User: An arginine on a short helix of the target sits between aspartates from the heavy and light chains of an antibody Fv. How do edits around this site affect binding? The target is Mortality factor 4-like protein 1 from Trichonephila inaurata madagascariensis.

Target: MSALPGEKVLCYHGPLLHHAICLRAKIENNRDEYFIHYTGWSPRWDEWVIGSSVYKYNEHNLRKQKKLEKINK

Starting Fv: VH: QVQLVQSGAEVKKPGSSVKVSCRASGGTSDIFTISWVRQAPGQGLEWMGGIIFTVGDTHYAQKFQGRVTITADASTSTAYMELSSLRSEDTAVYYCARDDLVVDSTTGRLIWPTGYWGQGTLVTVSS VL: AIRMTQSPSSVSASVGDRVTITCRASQSVSNKLAWYQQKPGKAPKLLIYSASSLQSGVPSRFSGSGSGTDFTLTISSLQPEDFATYYCQQDSKYPSTFGPGTKVDIK

The two are predicted to dock like this:
Amino acid sequence: MSALPGEKVLCYHGPLLHHAICLRAKIENNRDEYFIHYTGWSPRWDEWVIGSSVYKYNEHNLRKQKKLEKINK
Amino acid sequence: QVQLVQSGAEVKKPGSSVKVSCRASGGTSDIFTISWVRQAPGQGLEWMGGIIFTVGDTHYAQKFQGRVTITADASTSTAYMELSSLRSEDTAVYYCARDDLVVDSTTGRLIWPTGYWGQGTLVTVSS
Amino acid sequence: AIRMTQSPSSVSASVGDRVTITCRASQSVSNKLAWYQQKPGKAPKLLIYSASSLQSGVPSRFSGSGSGTDFTLTISSLQPEDFATYYCQQDSKYPSTFGPGTKVDIK
Repeated sequence: MSALPGEKVLCYHGPLLHHAICLRAKIENNRDEYFIHYTGWSPRWDEWVIGSSVYKYNEHNLRKQKKLEKINK
Repeated sequence: QVQLVQSGAEVKKPGSSVKVSCRASGGTSDIFTISWVRQAPGQGLEWMGGIIFTVGDTHYAQKFQGRVTITADASTSTAYMELSSLRSEDTAVYYCARDDLVVDSTTGRLIWPTGYWGQGTLVTVSS
Repeated sequence: AIRMTQSPSSVSASVGDRVTITCRASQSVSNKLAWYQQKPGKAPKLLIYSASSLQSGVPSRFSGSGSGTDFTLTISSLQPEDFATYYCQQDSKYPSTFGPGTKVDIK
């Protein structure tokens, strides 16, 4: 759940996990929040998200991403 | 507020490269984008690419992929655009433009003020 | 890349006229559309962002509307200083793309 500025992550936008970059992190209301840039998207979609939306970039979570894509086709 | 000052006009031969600089002053945001937009004489605006300054993430229009490189130097608050393998049709004014990524804290939505543009740099490609 | 078109390519109008410029995207850009004014020899100036939001310092005679693929810039009462070329830009998807421009001449 801990992501650093510059770190590659996976982040929910709607029902799917997207490749993303964490641009900034903060603690708000005792919760981690991350400023997210979605890879390949315009910066106009960059947003603060709650930490539960952000996943480490690893093989386990990449398999989850592909499963979500299959389910939501 | 934010001022963007670009390097001076250049005259280049076909096949060479040009590197245009864009130095920012006056801004307080540490997360912003720099985009490069060119305009050939009598023509419209053409987006070339951009960089997210804090992390160095870049994206280029496919037309320029392989010929353009956009970089940034945080220590000098300067972005660069290098265009290689120049041809006469690359003759244009090259602009840098800056977006501060400012977010409404209540909605989480980005406020979009692409209101900062450099003065432009004329690059002339001729033999 | 998302293709942007503008209509008309040029217009000649009198001071006080209402001028309407349209912009169409080849696919949805949501509200990630901006309008710029450019005068000869100058950098573009942002007028409207997010399709309909007026940039600070821009006269209220300028307004924007639309969402998705069809957008309109309106100048409610044309002034002599509005002689310029106007561009739309989508910034929803890479690569960002501009419309070809609409030249407004004061008659």

Model: All structures and binding outcomes here are computed, not measured. That arginine is R44. Numbering runs sequentially along each chain; antibody residues are marked heavy or light, and unmarked ones are the target's. Each candidate is compared with the baseline, the best design so far.

User: Light S30 rests against W45, and light S92 hydrogen-bonds to it. True or false: light S30G+S92I would outperform the starting design.

Model: False, it is predicted to underperform. No reliable binding pose emerges. The serines may suit the polar edge of the tryptophan, though their roles can't be separated.

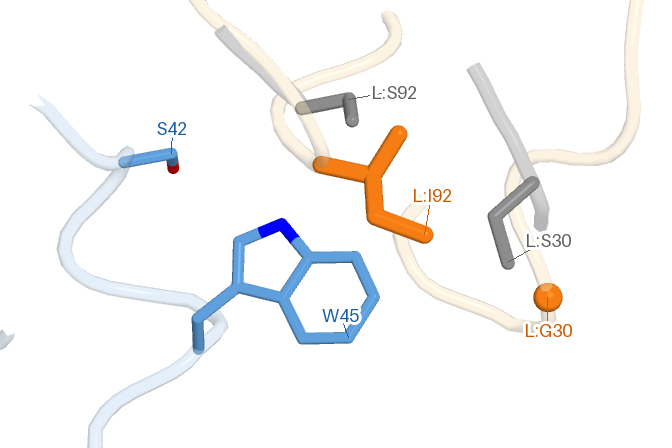
Light S30G+S92I near S42 and W45, with old side chains gray, new ones orange and target residues blue. The close-ups each come from a single predicted structure, whose polar contacts are dashed; the text counts only contacts that most of the models share.

User: Heavy D99 forms a salt bridge with R44, while light K32 lies against R44 and W45. What's the effect of heavy D99L + light K32G?

Model: Negative, as modelled. The pose is uncertain, but leucine cannot pair with a charge and glycine offers no side chain, so either could leave R44 less supported.

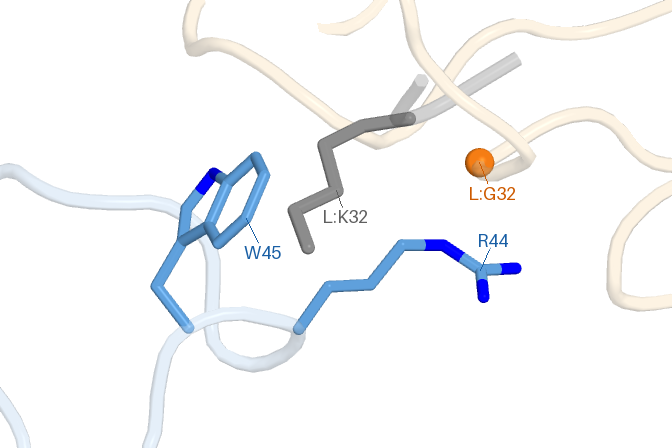
Light K32G beside R44 and W45.

User: Light D91 lies against R44, pairs with its charge and makes a backbone hydrogen bond to S42. Real talk, is light D91T bad news?

Model: Yes, predicted binding suffers. The antibody has no dependable placement. This lone edit suggests that threonine's hydroxyl is a poor substitute for a negative charge beside R44.

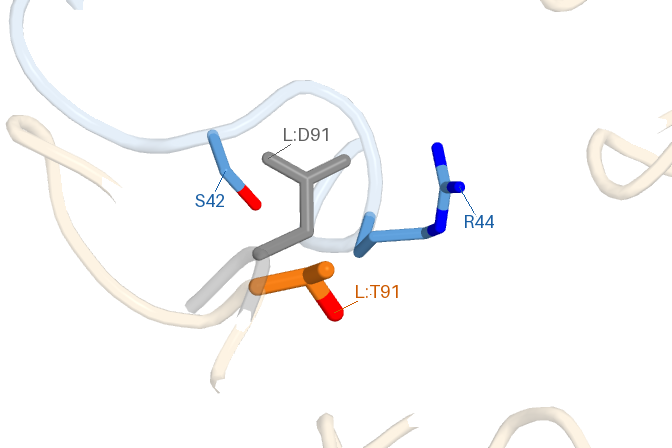
Light D91T with S42 and R44.

User: Heavy I52 touches H37, and light S92 hydrogen-bonds to W45. True or false: heavy I52F + light S92R would beat the baseline.

Model: False, it is expected to bind less well. Its contacts are unresolved. Both edits add bulk, and one adds positive charge near R44, but neither can be singled out.

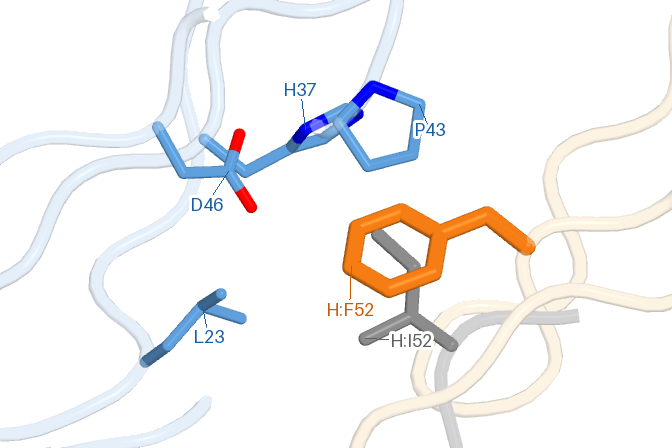
Heavy I52F among L23, H37, P43 and D46.

User: Heavy D57 hydrogen-bonds to H37. What does heavy D57E do for binding?

Model: Positive, by prediction, so it enters the baseline. Glutamate keeps the H37 bond, touches T39 and hydrogen-bonds to the G40 backbone. Its extra methylene probably lets the same acidic group reach that loop.

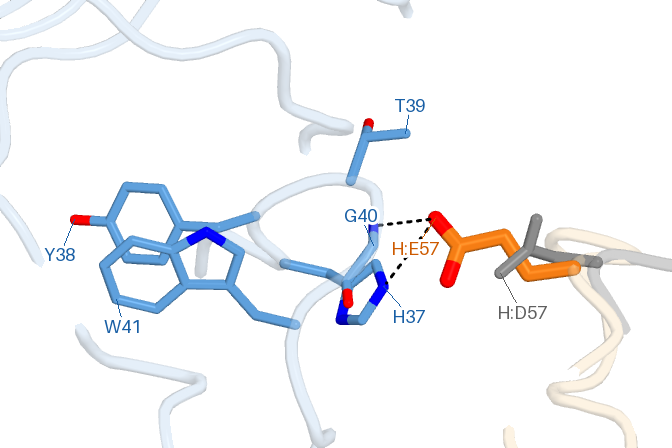
Heavy D57E with H37, Y38, T39, G40 and W41, the designs superimposed.

User: Heavy I31 contacts L23 and R24. Light K32 lies along R44 and W45, here also bonding to the R44 backbone. Is heavy I31M + light K32F bad news?

Model: No, good news: predicted binding rises, and both edits carry forward. Methionine keeps L23 and R24 and reaches F35. Phenylalanine loses the backbone bond but stays against R44 and W45, whose flat groups plausibly suit a ring. Either edit could supply the gain.

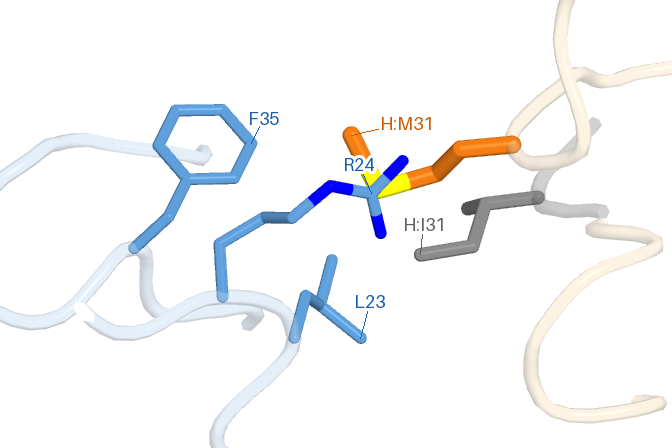
Heavy I31M beside L23, R24 and F35.

User: Heavy I52 now touches P43, and light S92 has a backbone hydrogen bond to W45. True or false: heavy I52V + light S92K would outperform the baseline.

Model: False, it is predicted to do far worse. No trustworthy pose is found. Every candidate replacing light S92 so far loses, hinting that a small polar residue fits there, though each carries another edit.

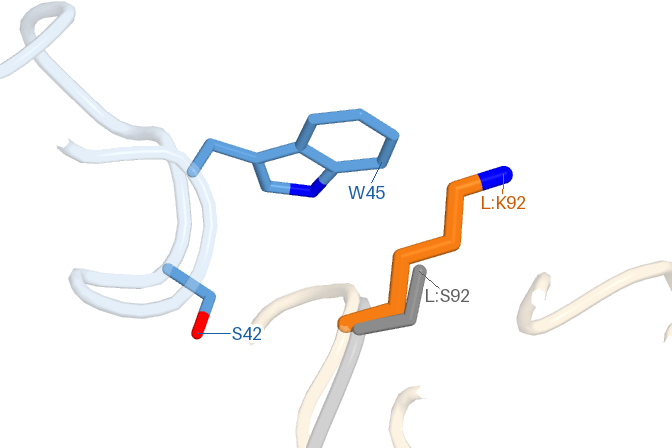
Light S92K near S42 and W45.

User: Heavy T54 grazes L23, and heavy D99 pairs with R44. A verdict on heavy T54K+D99R?

Model: Negative, and strongly so in the prediction. The contacts can't be assigned. Turning a salt bridge into repulsion between arginines is the likeliest cause, although the lysine may contribute.

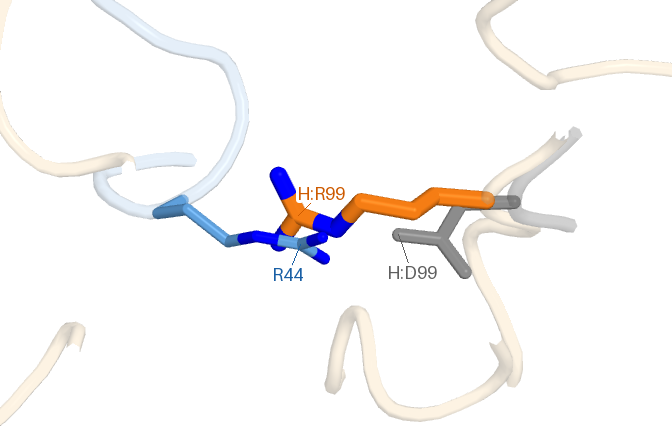
Heavy D99R beside R44, the designs superimposed.

User: At that same salt bridge to R44, is heavy D99E bad news?

Model: No, it's neutral news: predicted binding is about the same, and the baseline stays. The bridge survives, while heavy T33 loses contact with P43. Charge seems to matter more here than reach.

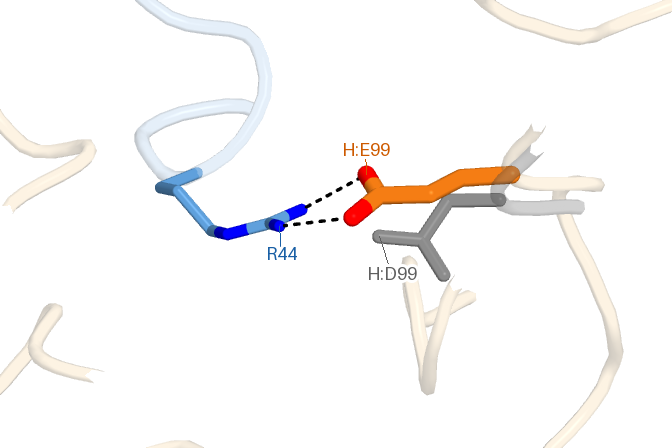
Heavy D99E beside R44.

User: Heavy I52 rests on P43, and light K93 only brushes S42. True or false: heavy I52N + light K93S would beat the baseline.

Model: True, it is predicted to bind better, and both edits are kept. Asparagine skims H37 and P43, and serine skims S42, which explains little. Heavy V55 and heavy E57 gain packing against H37, so the benefit may be indirect.

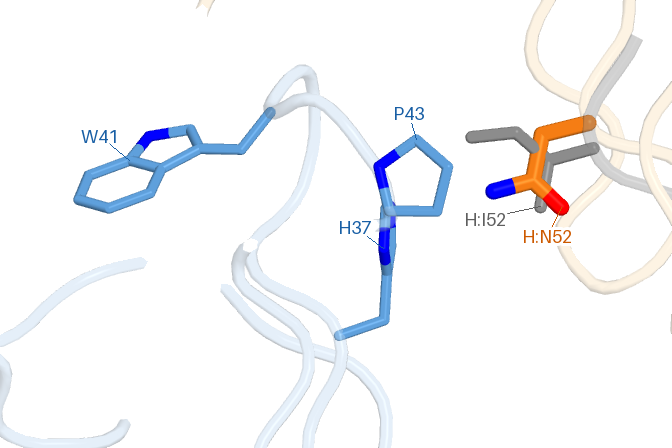
Heavy I52N with H37, W41 and P43.

User: Heavy T114 hydrogen-bonds to R44, and light F32 covers R44 and W45. What's the effect of heavy T114D + light F32D?

Model: Negative, by a large computed margin. Heavy D114 holds no stable contact, light D32 keeps R44 but loses W45, and heavy-chain contacts shift around L23, F35, P43 and W48. R44 already has acidic partners, so more acids may repel them while sacrificing aromatic packing.

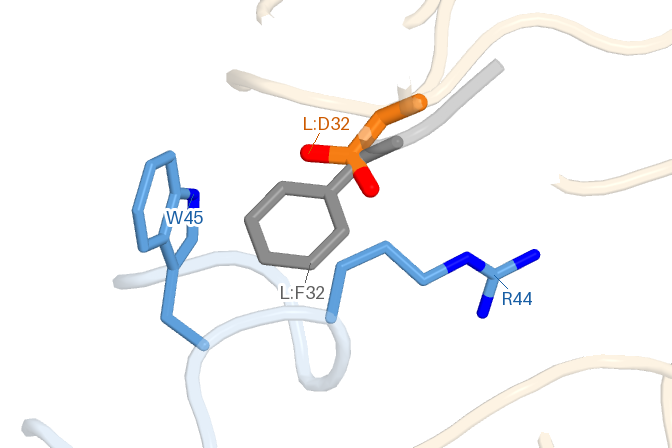
Light F32D beside R44 and W45.

User: Heavy E57 touches T39 and bonds to H37 and the G40 backbone; light F32 meets R44 and W45. Is reverting both, heavy E57D + light F32K, bad news?

Model: Yes, modelled binding drops. Aspartate hardly reaches H37 and misses the loop, while lysine keeps both neighbours and regains its R44 backbone bond. This fits a need for length at heavy 57, though losing the ring may also cost something.

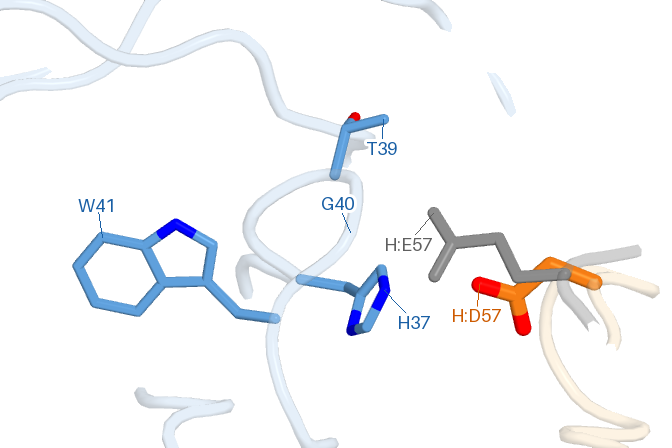
Heavy E57D with H37, T39, G40 and W41.

User: Heavy E57 spans H37, T39 and G40, and light Y94 lies against W41 and S42. True or false: heavy E57N + light Y94W would outperform the baseline.

Model: False, it is expected to fall far short. No clear pose emerges. Asparagine lacks glutamate's reach and charge, and tryptophan may crowd the loop; either could be responsible.

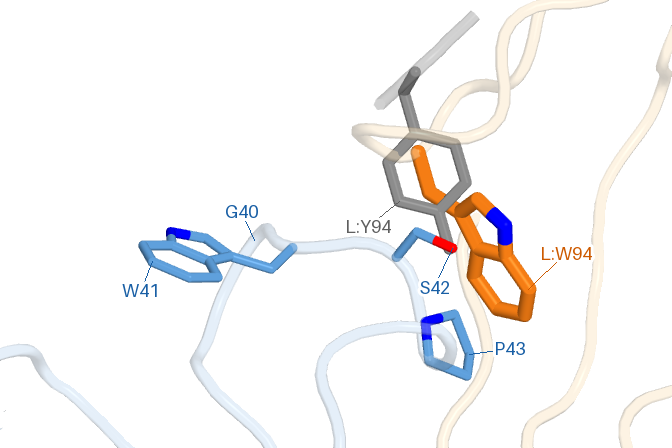
Light Y94W near G40, W41, S42 and P43.

User: Heavy T54 now contacts L23, and heavy L110 sits against R24, F35 and W48. Heavy T54Y+L110Q?

Model: Neutral, as predicted affinity hardly moves, so neither is kept. Tyrosine retains L23 and hydrogen-bonds to D46, while glutamine only brushes F35 and W48. A gain and a loss may cancel.

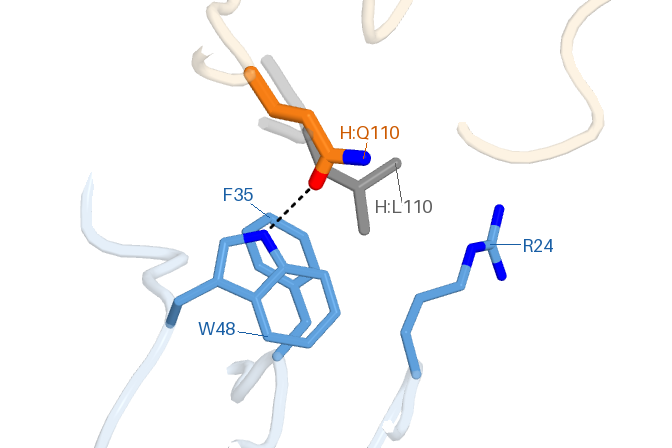
Heavy L110Q with R24, F35 and W48.

User: With heavy E57 on H37, T39 and G40, and heavy L110 on R24, F35 and W48, is heavy E57D+L110P bad news?

Model: Yes, predicted binding suffers badly. The antibody sits differently, with proline against W41 and W45 and aspartate just grazing F35. Proline may reshape CDR-H3 while the shorter acid gives up its hold on the target's loop.

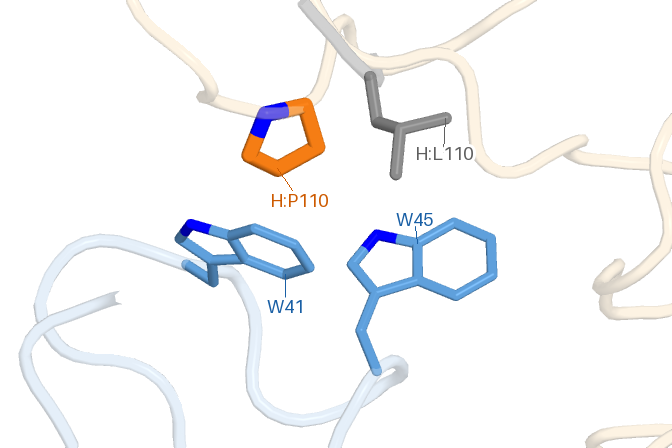
Heavy L110P with W41 and W45, the designs superimposed.

User: Heavy L110 has those same neighbours, and light S30 touches W45. True or false: heavy L110E + light S30H would beat the baseline.

Model: False, the prediction is roughly a tie, and the baseline stands. Histidine keeps W45. Glutamate preserves the packing and adds a salt bridge to R24 and a hydrogen bond to W48. The cost of stripping water from its charge may offset those bonds.

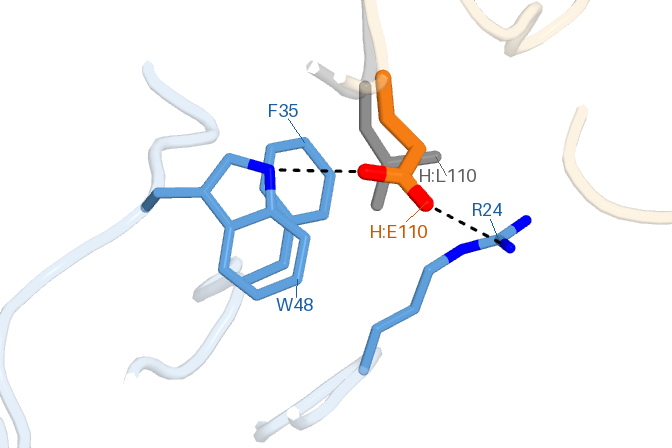
Heavy L110E among R24, F35 and W48.

User: Heavy V55 contacts I21 and H37, and light F32 contacts R44 and W45. A verdict on heavy V55T + light F32Y?

Model: Negative, according to the prediction. Both keep their neighbours, and tyrosine bonds to the R44 backbone. Heavy W112 and light Y94 gain contacts, but heavy T54 loses L23 and heavy E57 loses its packing against H37. The contacts don't settle the cause; a hydroxyl beside nonpolar I21 is one possibility.

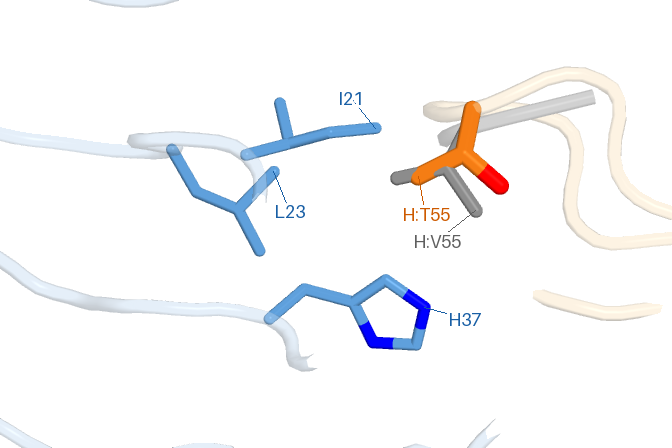
Heavy V55T near I21, L23 and H37.

User: Which design comes out best overall?

Model: The one carrying heavy I31M+I52N+D57E and light K32F+K93S. It is predicted to bind far better than the start, with moderate confidence in its interface.

Its sequence: VH: QVQLVQSGAEVKKPGSSVKVSCRASGGTSDMFTISWVRQAPGQGLEWMGGINFTVGETHYAQKFQGRVTITADASTSTAYMELSSLRSEDTAVYYCARDDLVVDSTTGRLIWPTGYWGQGTLVTVSS VL: AIRMTQSPSSVSASVGDRVTITCRASQSVSNFLAWYQQKPGKAPKLLIYSASSLQSGVPSRFSGSGSGTDFTLTISSLQPEDFATYYCQQDSSYPSTFGPGTKVDIK

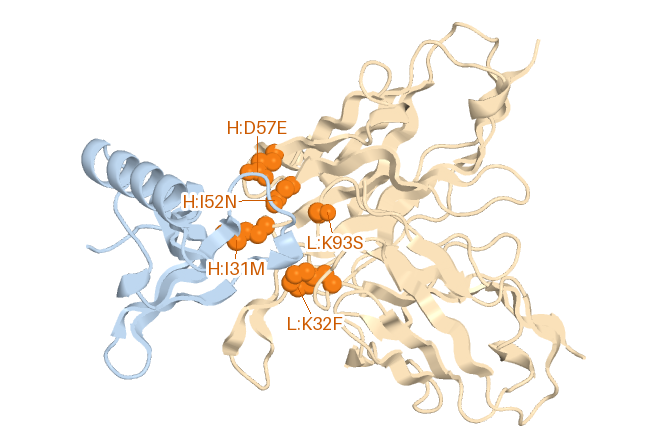
The final complex, with the target pale blue, the antibody pale orange and side chains that differ from the start as orange spheres.

User: So what does this target want from a binder?

Model: The predictions favor enclosing R44 with acids at heavy 99 and light 91, a neutral hydrogen-bonding threonine at heavy 114 and phenylalanine at light 32, with heavy W112 adding a backbone bond. Serines at light 30 and light 92 flank W45, although histidine appears tolerated at light 30, and tyrosine at light 94 covers W41 and S42.

Glutamate at heavy 57, long enough to span H37 to G40, is the only gain traced to a single edit. Nonpolar side chains at heavy 31, 55, 101 and 110 cover the strand surface around I21, L23, F35 and W48, though heavy 110 also seems to accept glutamine or glutamate. Asparagine at heavy 52 and serine at light 93 are favored as a pair.

Mostly on the evidence of paired edits, the predictions argue against removing R44's acidic partners, crowding it with further charges, enlarging light 92, shortening heavy 57 or placing proline at heavy 110.